# Designing a minibinder for a Bacillales TIR domain-containing protein

Target: MWRMPYMNKKIIRKTSSQFRRISAQFLSMESEEEFNFLEDLLNFIDGDVILSDYIKKCSINQYDIAATISEKPTWRPLVLPSGIEQVVSYVYQLLNYFKENPNKFRGMVLYYTSDKSYREKYQAFTRKTVAPFINYLLNYLEVCLIDADIDDSNEQNKNTKVFLSYCSKDSAIADIVDTQLQEVLIPYGIYISRDERDVMYKESFKDFMNSIEEHDFVVMIVSDSYLKSRPCMYEVLEIMKNRKYEKKMLFIVLSENERPFYKGIDDDFLVGANVYNVAGRIAYAKYWAREESNLQELIQSIDSPLNTIEPIKELKIIKKILMDIDEFTSMLADRKGISFQKMKESNFAPIIELLVSV

Starting binder: RKYTLKDVKKLEELKEEYKDEDPNFLEPAQEFLERFKESVENPDSSDKEVKTNFNMFVDFMMSQDDDFKEKAKKALQ

Co-folded model of the target and the binder:
Amino acid sequence: MWRMPYMNKKIIRKTSSQFRRISAQFLSMESEEEFNFLEDLLNFIDGDVILSDYIKKCSINQYDIAATISEKPTWRPLVLPSGIEQVVSYVYQLLNYFKENPNKFRGMVLYYTSDKSYREKYQAFTRKTVAPFINYLLNYLEVCLIDADIDDSNEQNKNTKVFLSYCSKDSAIADIVDTQLQEVLIPYGIYISRDERDVMYKESFKDFMNSIEEHDFVVMIVSDSYLKSRPCMYEVLEIMKNRKYEKKMLFIVLSENERPFYKGIDDDFLVGANVYNVAGRIAYAKYWAREESNLQELIQSIDSPLNTIEPIKELKIIKKILMDIDEFTSMLADRKGISFQKMKESNFAPIIELLVSV
Amino acid sequence: RKYTLKDVKKLEELKEEYKDEDPNFLEPAQEFLERFKESVENPDSSDKEVKTNFNMFVDFMMSQDDDFKEKAKKALQ
């Protein structure tokens, strides 16, 4: 997704105000005597950096305007293409064709509807064909203004970000947390950034933690899948040994109550991280012990020593996880983990308290 | 009344010079001419309505032939 560089809100507001005035003038067209309103509209769009750049982004399709006009049924409006960008591109090309062919514009408008007055025919054209285009350009300017407001808020709270870190299997929950937490963080001018941990080509978690600013904060989503993930667990356990990074982290612990947000999962698939009782924590220790044993057996079955190098590295990872898993799940239960239900009920107060306490 | 049925006949004859044009042009052209004719024939039509229908016919024909307005003036002299 392309995002505009930082833009001055004053410039965007000026463009929006001027474009509304020029557009209202165009939409008031009642006869060919106001043909200059079409020229004024296009000259404004082409001379404005924001609108002209947007038009260029939308101009993927080339339309045969002359053919479209010649094939138009008598007394019926032109048919607009489906999609916002397609309408923007089509109408822009249509208006430029008419700017270069004023007689064709006059002819087309006169048979645009069966209405009996010039005013009705010109108003039908501007309302039905051009107004959607104008409204899409106005909506784009509003999006630019919203983005500029977000950027200004971030400047006021200089460099504070909350990073949402999660496994790809938990993306549906991450979407919910992202949306709901961002609503709470907006008054503080704080921006959420997503970090999906097990995505191919993702930088290591250590490199990620080194790249963030000192006052930034990381919220981790912990599910059954997370606690059973070799890459997620290896990296978080290494990071948690360093007090510098440990202080920046808080964990949202999922339960089976979050199961309805998951799609296409089997009945035996577990969502919740059962860390709040001893039996649940022992089950994770048993899981990793079983993973160690199973991989060890597979390594012993390999005929060639050269084919054991990568499996042995994986076995070392599992051994490190097994060593630390009980302490980690106890830490989640005792102090760093907060259930998703508690986060929702408190409107994310534990996260806010950490941000404000700095 | 500024326009008469004689004027309508002259415009019908002038329009025949375009008989080989695209049907998508000729069909609306004929409908504009019929609207003008109907407004000339109707004694309840205002002078403004008759003039508007004349102007629309001429304006539509000019979408195909830039010279039509002058041709119409000559035909109606």

All structures and binding effects here are computed, not measured, and may be mistaken.

## 1. p.Glu27Trp/p.Arg35Glu

Following these swaps in the binder's second helix, predicted binding is reduced. Glu27 grazes target Thr74, whereas tryptophan finds no steady partner. Arg35 hydrogen-bonds to the backbone of target Ser114, though it lies near the like-charged target Lys121. Glutamate gives up that bond and only brushes target Lys116. Either swap could be responsible, and the starting design remains the incumbent.

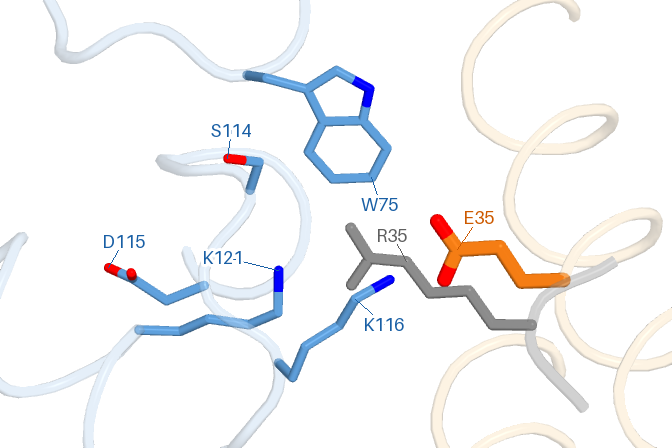
The p.Arg35Glu swap near target Ser114, Lys116 and Lys121, with the old side chain gray, the new one orange and target residues blue. Here and below, any dashes link polar atoms that lie close in one sampled model; only those that persist from model to model count as bonds in the text.

## 2. p.Phe25Lys/p.Asp67Gly

This variant is a better predicted binder than the incumbent. In helix 2, Lys25 just reaches target Ser70, where phenylalanine had no stable contact. Position 67, in helix 4, makes no lasting contact either way. Elsewhere, binder Glu27 gains a hydrogen bond to target Thr74, while binder Phe60 loses its packing against target Gly107 and Leu110. These mixed changes do not clearly explain the gain. Both swaps are kept.

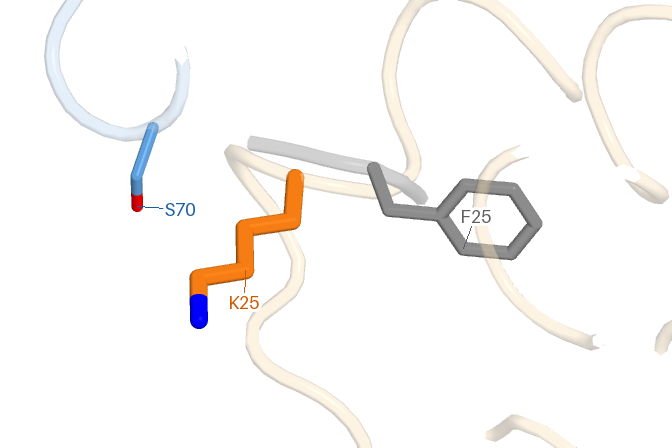
The p.Phe25Lys swap beside target Ser70.

## 3. p.Arg35Asp/p.Asp59Gln

Relative to the incumbent, modelled binding improves. Asp35 trades arginine's hydrogen bond and unfavorable charge pairing for a salt bridge with target Lys116. In helix 3, Asp59 sat near the acidic target Glu32. Neutral glutamine hydrogen-bonds to that residue, keeps the bond to target Tyr118 and also packs against it. Each swap plausibly relieves repulsion, though their contributions cannot be separated. Both carry forward.

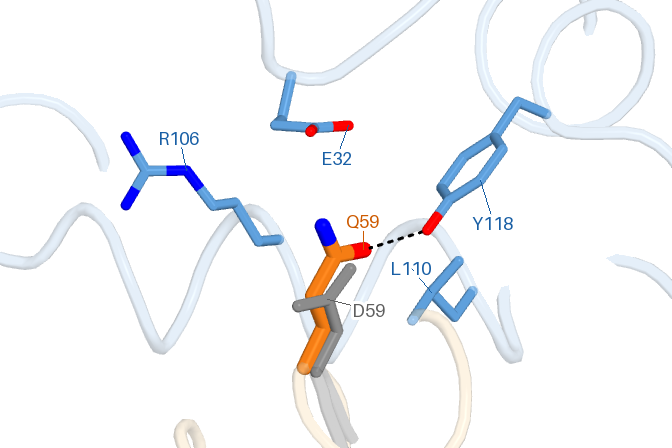
The p.Asp59Gln swap with target Glu32, Arg106, Leu110 and Tyr118.

## 4. p.Thr52Ala/p.Asp66Tyr

This variant looks like a large step backward in the prediction. No reliable binding pose emerges. In the incumbent, Thr52 of helix 3 rests against target Tyr118, and the loop residue Asp66 hydrogen-bonds to target Asn103. Alanine offers less packing surface, and bulky tyrosine may be unable to reproduce the bond. Neither swap is retained.

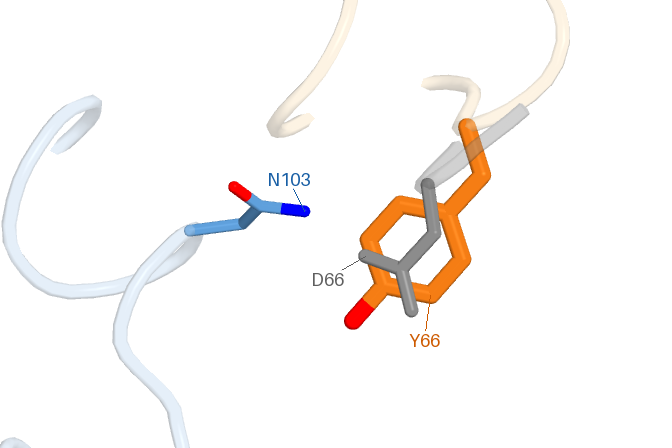
The p.Asp66Tyr swap and target Asn103.

## 5. p.Glu31Gln/p.Met56Asn

Predicted affinity after these swaps is greatly reduced, and the model cannot place the binder with confidence. Glu31, in helix 2, lies against target Trp75, and glutamine is similar in size. Met56, in helix 3, nestles among target Leu110, Ser117, Tyr118 and Lys121. Short, polar asparagine would probably fill that space poorly, making it the likelier culprit. The incumbent stands.

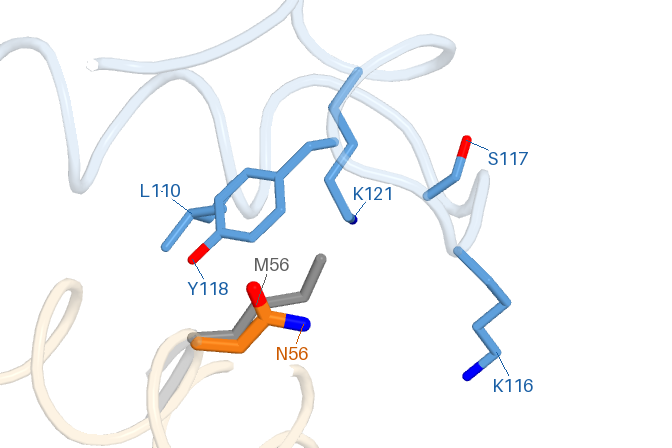
The p.Met56Asn swap, with the variant overlaid on the earlier pose, among target Leu110, Ser117, Tyr118 and Lys121.

## 6. p.Phe32Leu/p.Gln59Asp

Following these swaps, computed binding is much weaker. Binder Phe32, in helix 2, packs against target Trp75 and Leu110, but the smaller leucine holds neither. Asp59 still hydrogen-bonds to target Tyr118, yet stops packing on it and again confronts target Glu32 with a like charge. Lost hydrophobic contact and renewed repulsion may both contribute. The variant is discarded.

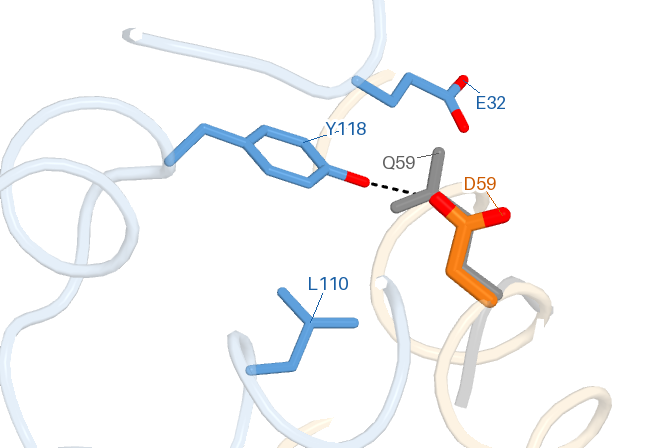
The p.Gln59Asp swap with target Glu32, Leu110 and Tyr118.

## 7. p.Asn24Ser/p.Met62Asn

The variant is a far worse predicted binder than the incumbent. Position 24, in helix 2, only skims target Thr74 with either side chain. In helix 3, Asn62 replaces methionine's packing against target Asn103 with hydrogen bonding. Meanwhile, binder Asp66 loses its bond to that residue, and binder Gln59 no longer packs against target Tyr118. The new bonds apparently fail to compensate, and both swaps are dropped.

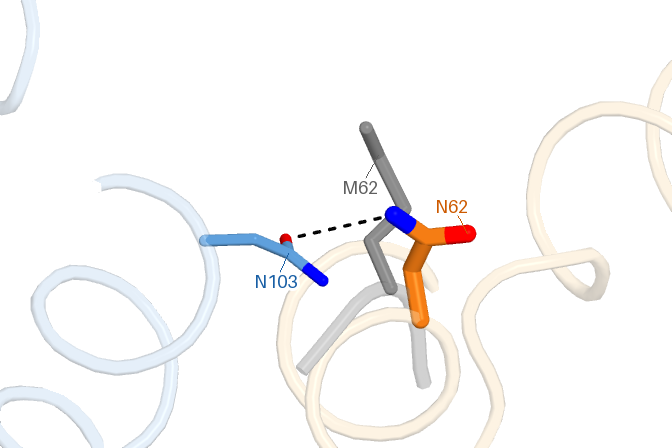
The p.Met62Asn swap beside target Asn103.

## 8. p.Glu27Ala/p.Glu31Val

Relative to the incumbent, predicted binding deteriorates sharply. Glu27 hydrogen-bonds to target Thr74 and Trp75, which alanine's methyl group cannot do. Val31 preserves the contact with target Trp75, but the binder shifts and its Asp66 lets go of target Asn103. Glu27 may help fix the pose, although this pair does not isolate its role. The incumbent stays.

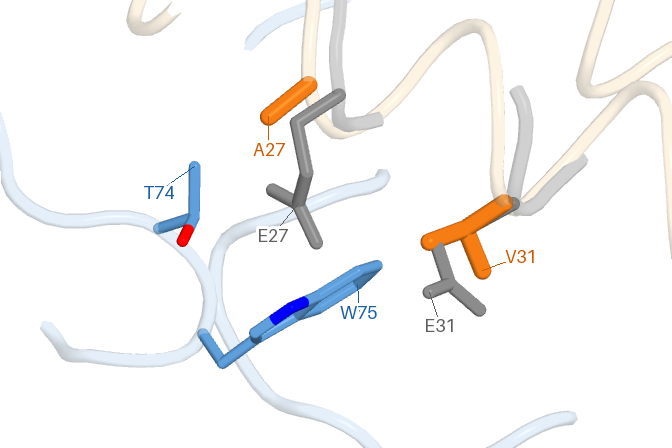
The p.Glu27Ala/p.Glu31Val swaps with target Thr74 and Trp75.

## 9. p.Met62Gln

This single swap looks like a major setback in the model. Glutamine approaches methionine in length but scarcely contacts target Asn103, and binder Met56 loses its packing against target Leu110. Together with the Asn62 variant, this suggests that the position prefers a nonpolar side chain to an amide, despite its polar partner. Met62 is retained.

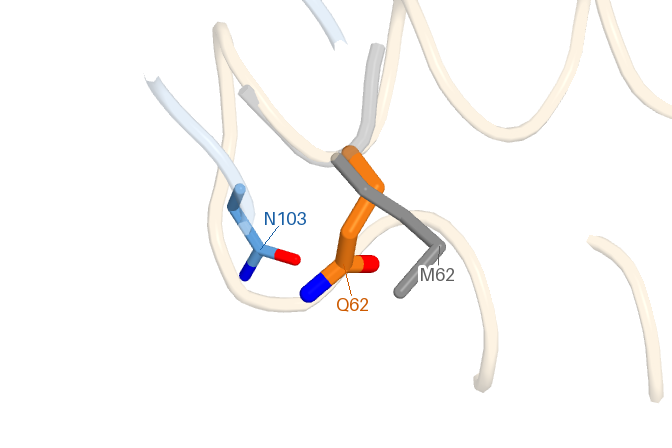
The p.Met62Gln swap beside target Asn103.

## 10. p.Thr52Asp

Predicted affinity after this swap is improved. Aspartate packs against target Tyr118 as threonine did, and binder Met56 gains a backbone hydrogen bond to the same tyrosine. That bond also appears in several poorer variants, so the contacts leave the benefit largely unexplained. This variant becomes the incumbent.

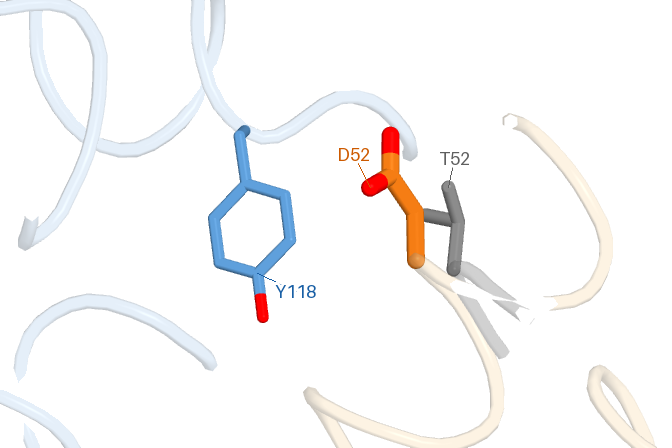
The p.Thr52Asp swap against target Tyr118.

## 11. p.Asp22Pro/p.Glu31Gln

Following these swaps, modelled binding is enhanced. Loop position 22 has no steady target contact before or after, and Gln31 lies against target Trp75 as glutamate did. The gains lie elsewhere: binder Asn24 hydrogen-bonds to the backbone of target Ser70 and Lys72, and binder Lys25 to that of target Ile69. Proline may stiffen the approach to helix 2, though neither swap is tested alone. Gln31 is evidently tolerated here, further implicating p.Met56Asn in variant 5. Both new swaps are adopted.

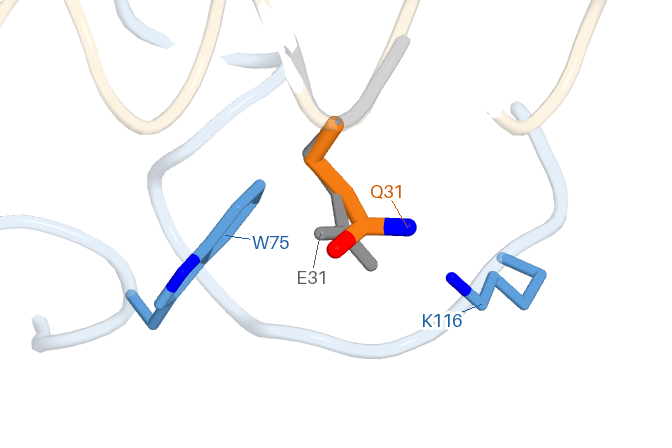
The p.Glu31Gln swap with target Trp75 and Lys116.

## 12. p.Gln59Asp/p.Ser63Gln

This variant is a worse predicted binder than the incumbent. In helix 3, Gln63 keeps serine's backbone hydrogen bond to target Lys104 and adds packing against target Lys104 and Gly107. Asp59, however, forfeits the bond to target Glu32 and the packing on target Tyr118, while binder Lys25 loses its hold on target Ile69 and Ser70. Every comparison at position 59 favors glutamine over aspartate, albeit always alongside another swap. Neither change is kept.

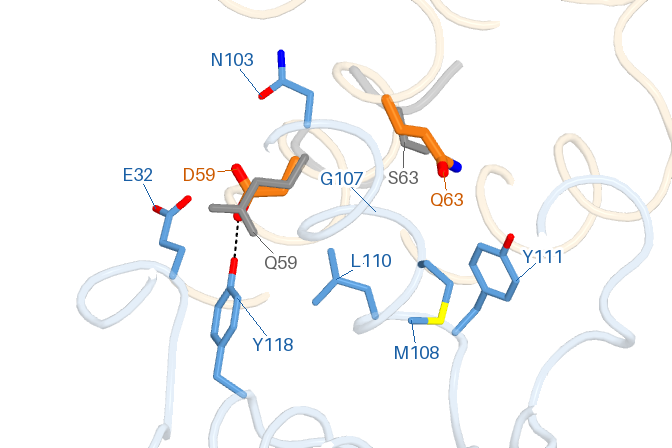
The p.Gln59Asp/p.Ser63Gln swaps with target Glu32, Gly107, Tyr118 and neighboring residues.

## 13. p.Asn24Glu/p.Pro28Trp

Relative to the incumbent, computed binding deteriorates severely. No dependable pose is found. Asn24 bonds to the backbone of target Ser70 and Lys72, and glutamate lacks its donor amide. Compact Pro28, also in helix 2, fits against target Thr74, Trp75 and Tyr111, where tryptophan may be too large. The pair is rejected.

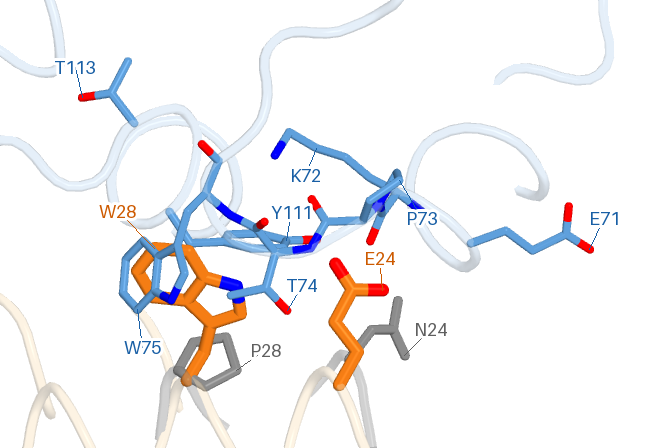
The p.Asn24Glu/p.Pro28Trp swaps, with the variant overlaid on the earlier pose, near target Lys72, Thr74, Trp75 and Tyr111.

## 14. p.Asn55Val

In the prediction, this swap looks like a substantial loss. Both side chains make only glancing contact with target Tyr118 from helix 3, yet binder Asp66 loses its hydrogen bond to target Asn103. Branched valine might disturb the helix, but the local contacts do not explain so large an effect. Asn55 stays.

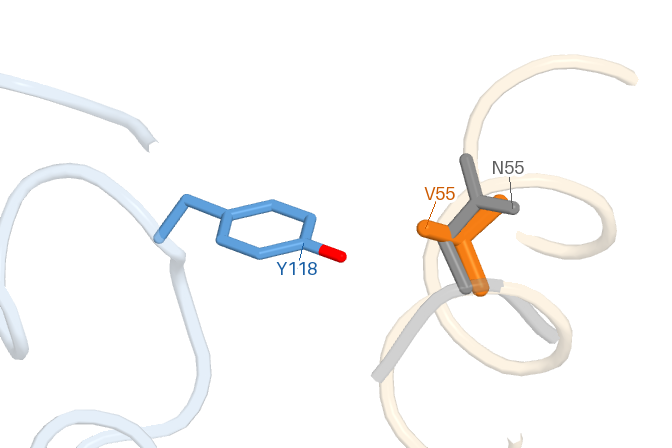
The p.Asn55Val swap near target Tyr118.

## What the target wants

The best design is variant 11, predicted to bind far better than the start, with a confidently modelled interface. It carries p.Asp22Pro/p.Phe25Lys/p.Glu31Gln/p.Arg35Asp/p.Thr52Asp/p.Asp59Gln/p.Asp67Gly.

Final binder: RKYTLKDVKKLEELKEEYKDEPPNKLEPAQQFLEDFKESVENPDSSDKEVKDNFNMFVQFMMSQDDGFKEKAKKALQ

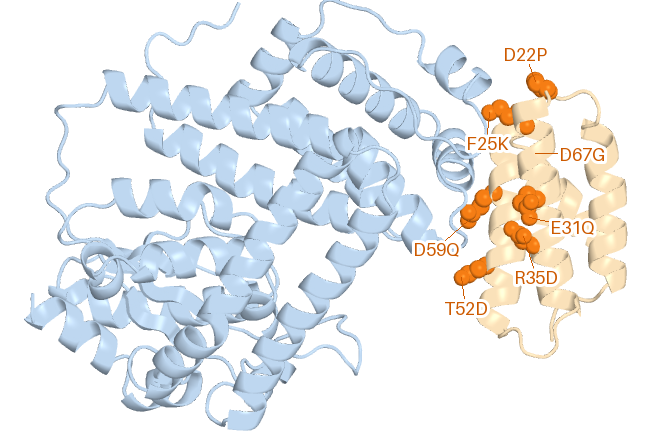
The whole final complex, with the target pale blue, the binder pale orange and side chains differing from the start as orange spheres.

The predictions favor a nonpolar core on binder helices 2 and 3. Small Pro28 and aromatic Phe32 meet target Trp75, Phe60 meets target Tyr111, and long, flexible Met56 and Met62 lie against target Tyr118 and Asn103, respectively.

Around that core, they favor matched polar groups. Binder Asn24 and Lys25 bond to the target backbone, Glu27 to target Trp75, and Asp66 to target Asn103. Acidic Asp35 complements target Lys116, neutral Gln59 suits target Glu32, and aspartate outperforms threonine at binder position 52.

The clearest changes to avoid, each predicted to be harmful alone, are glutamine at binder position 62 and valine at 55. Paired swaps also caution against aspartate at 59, bulk at 28 or 66, smaller side chains at 32 or 56, and removing the hydrogen-bonding group at 27.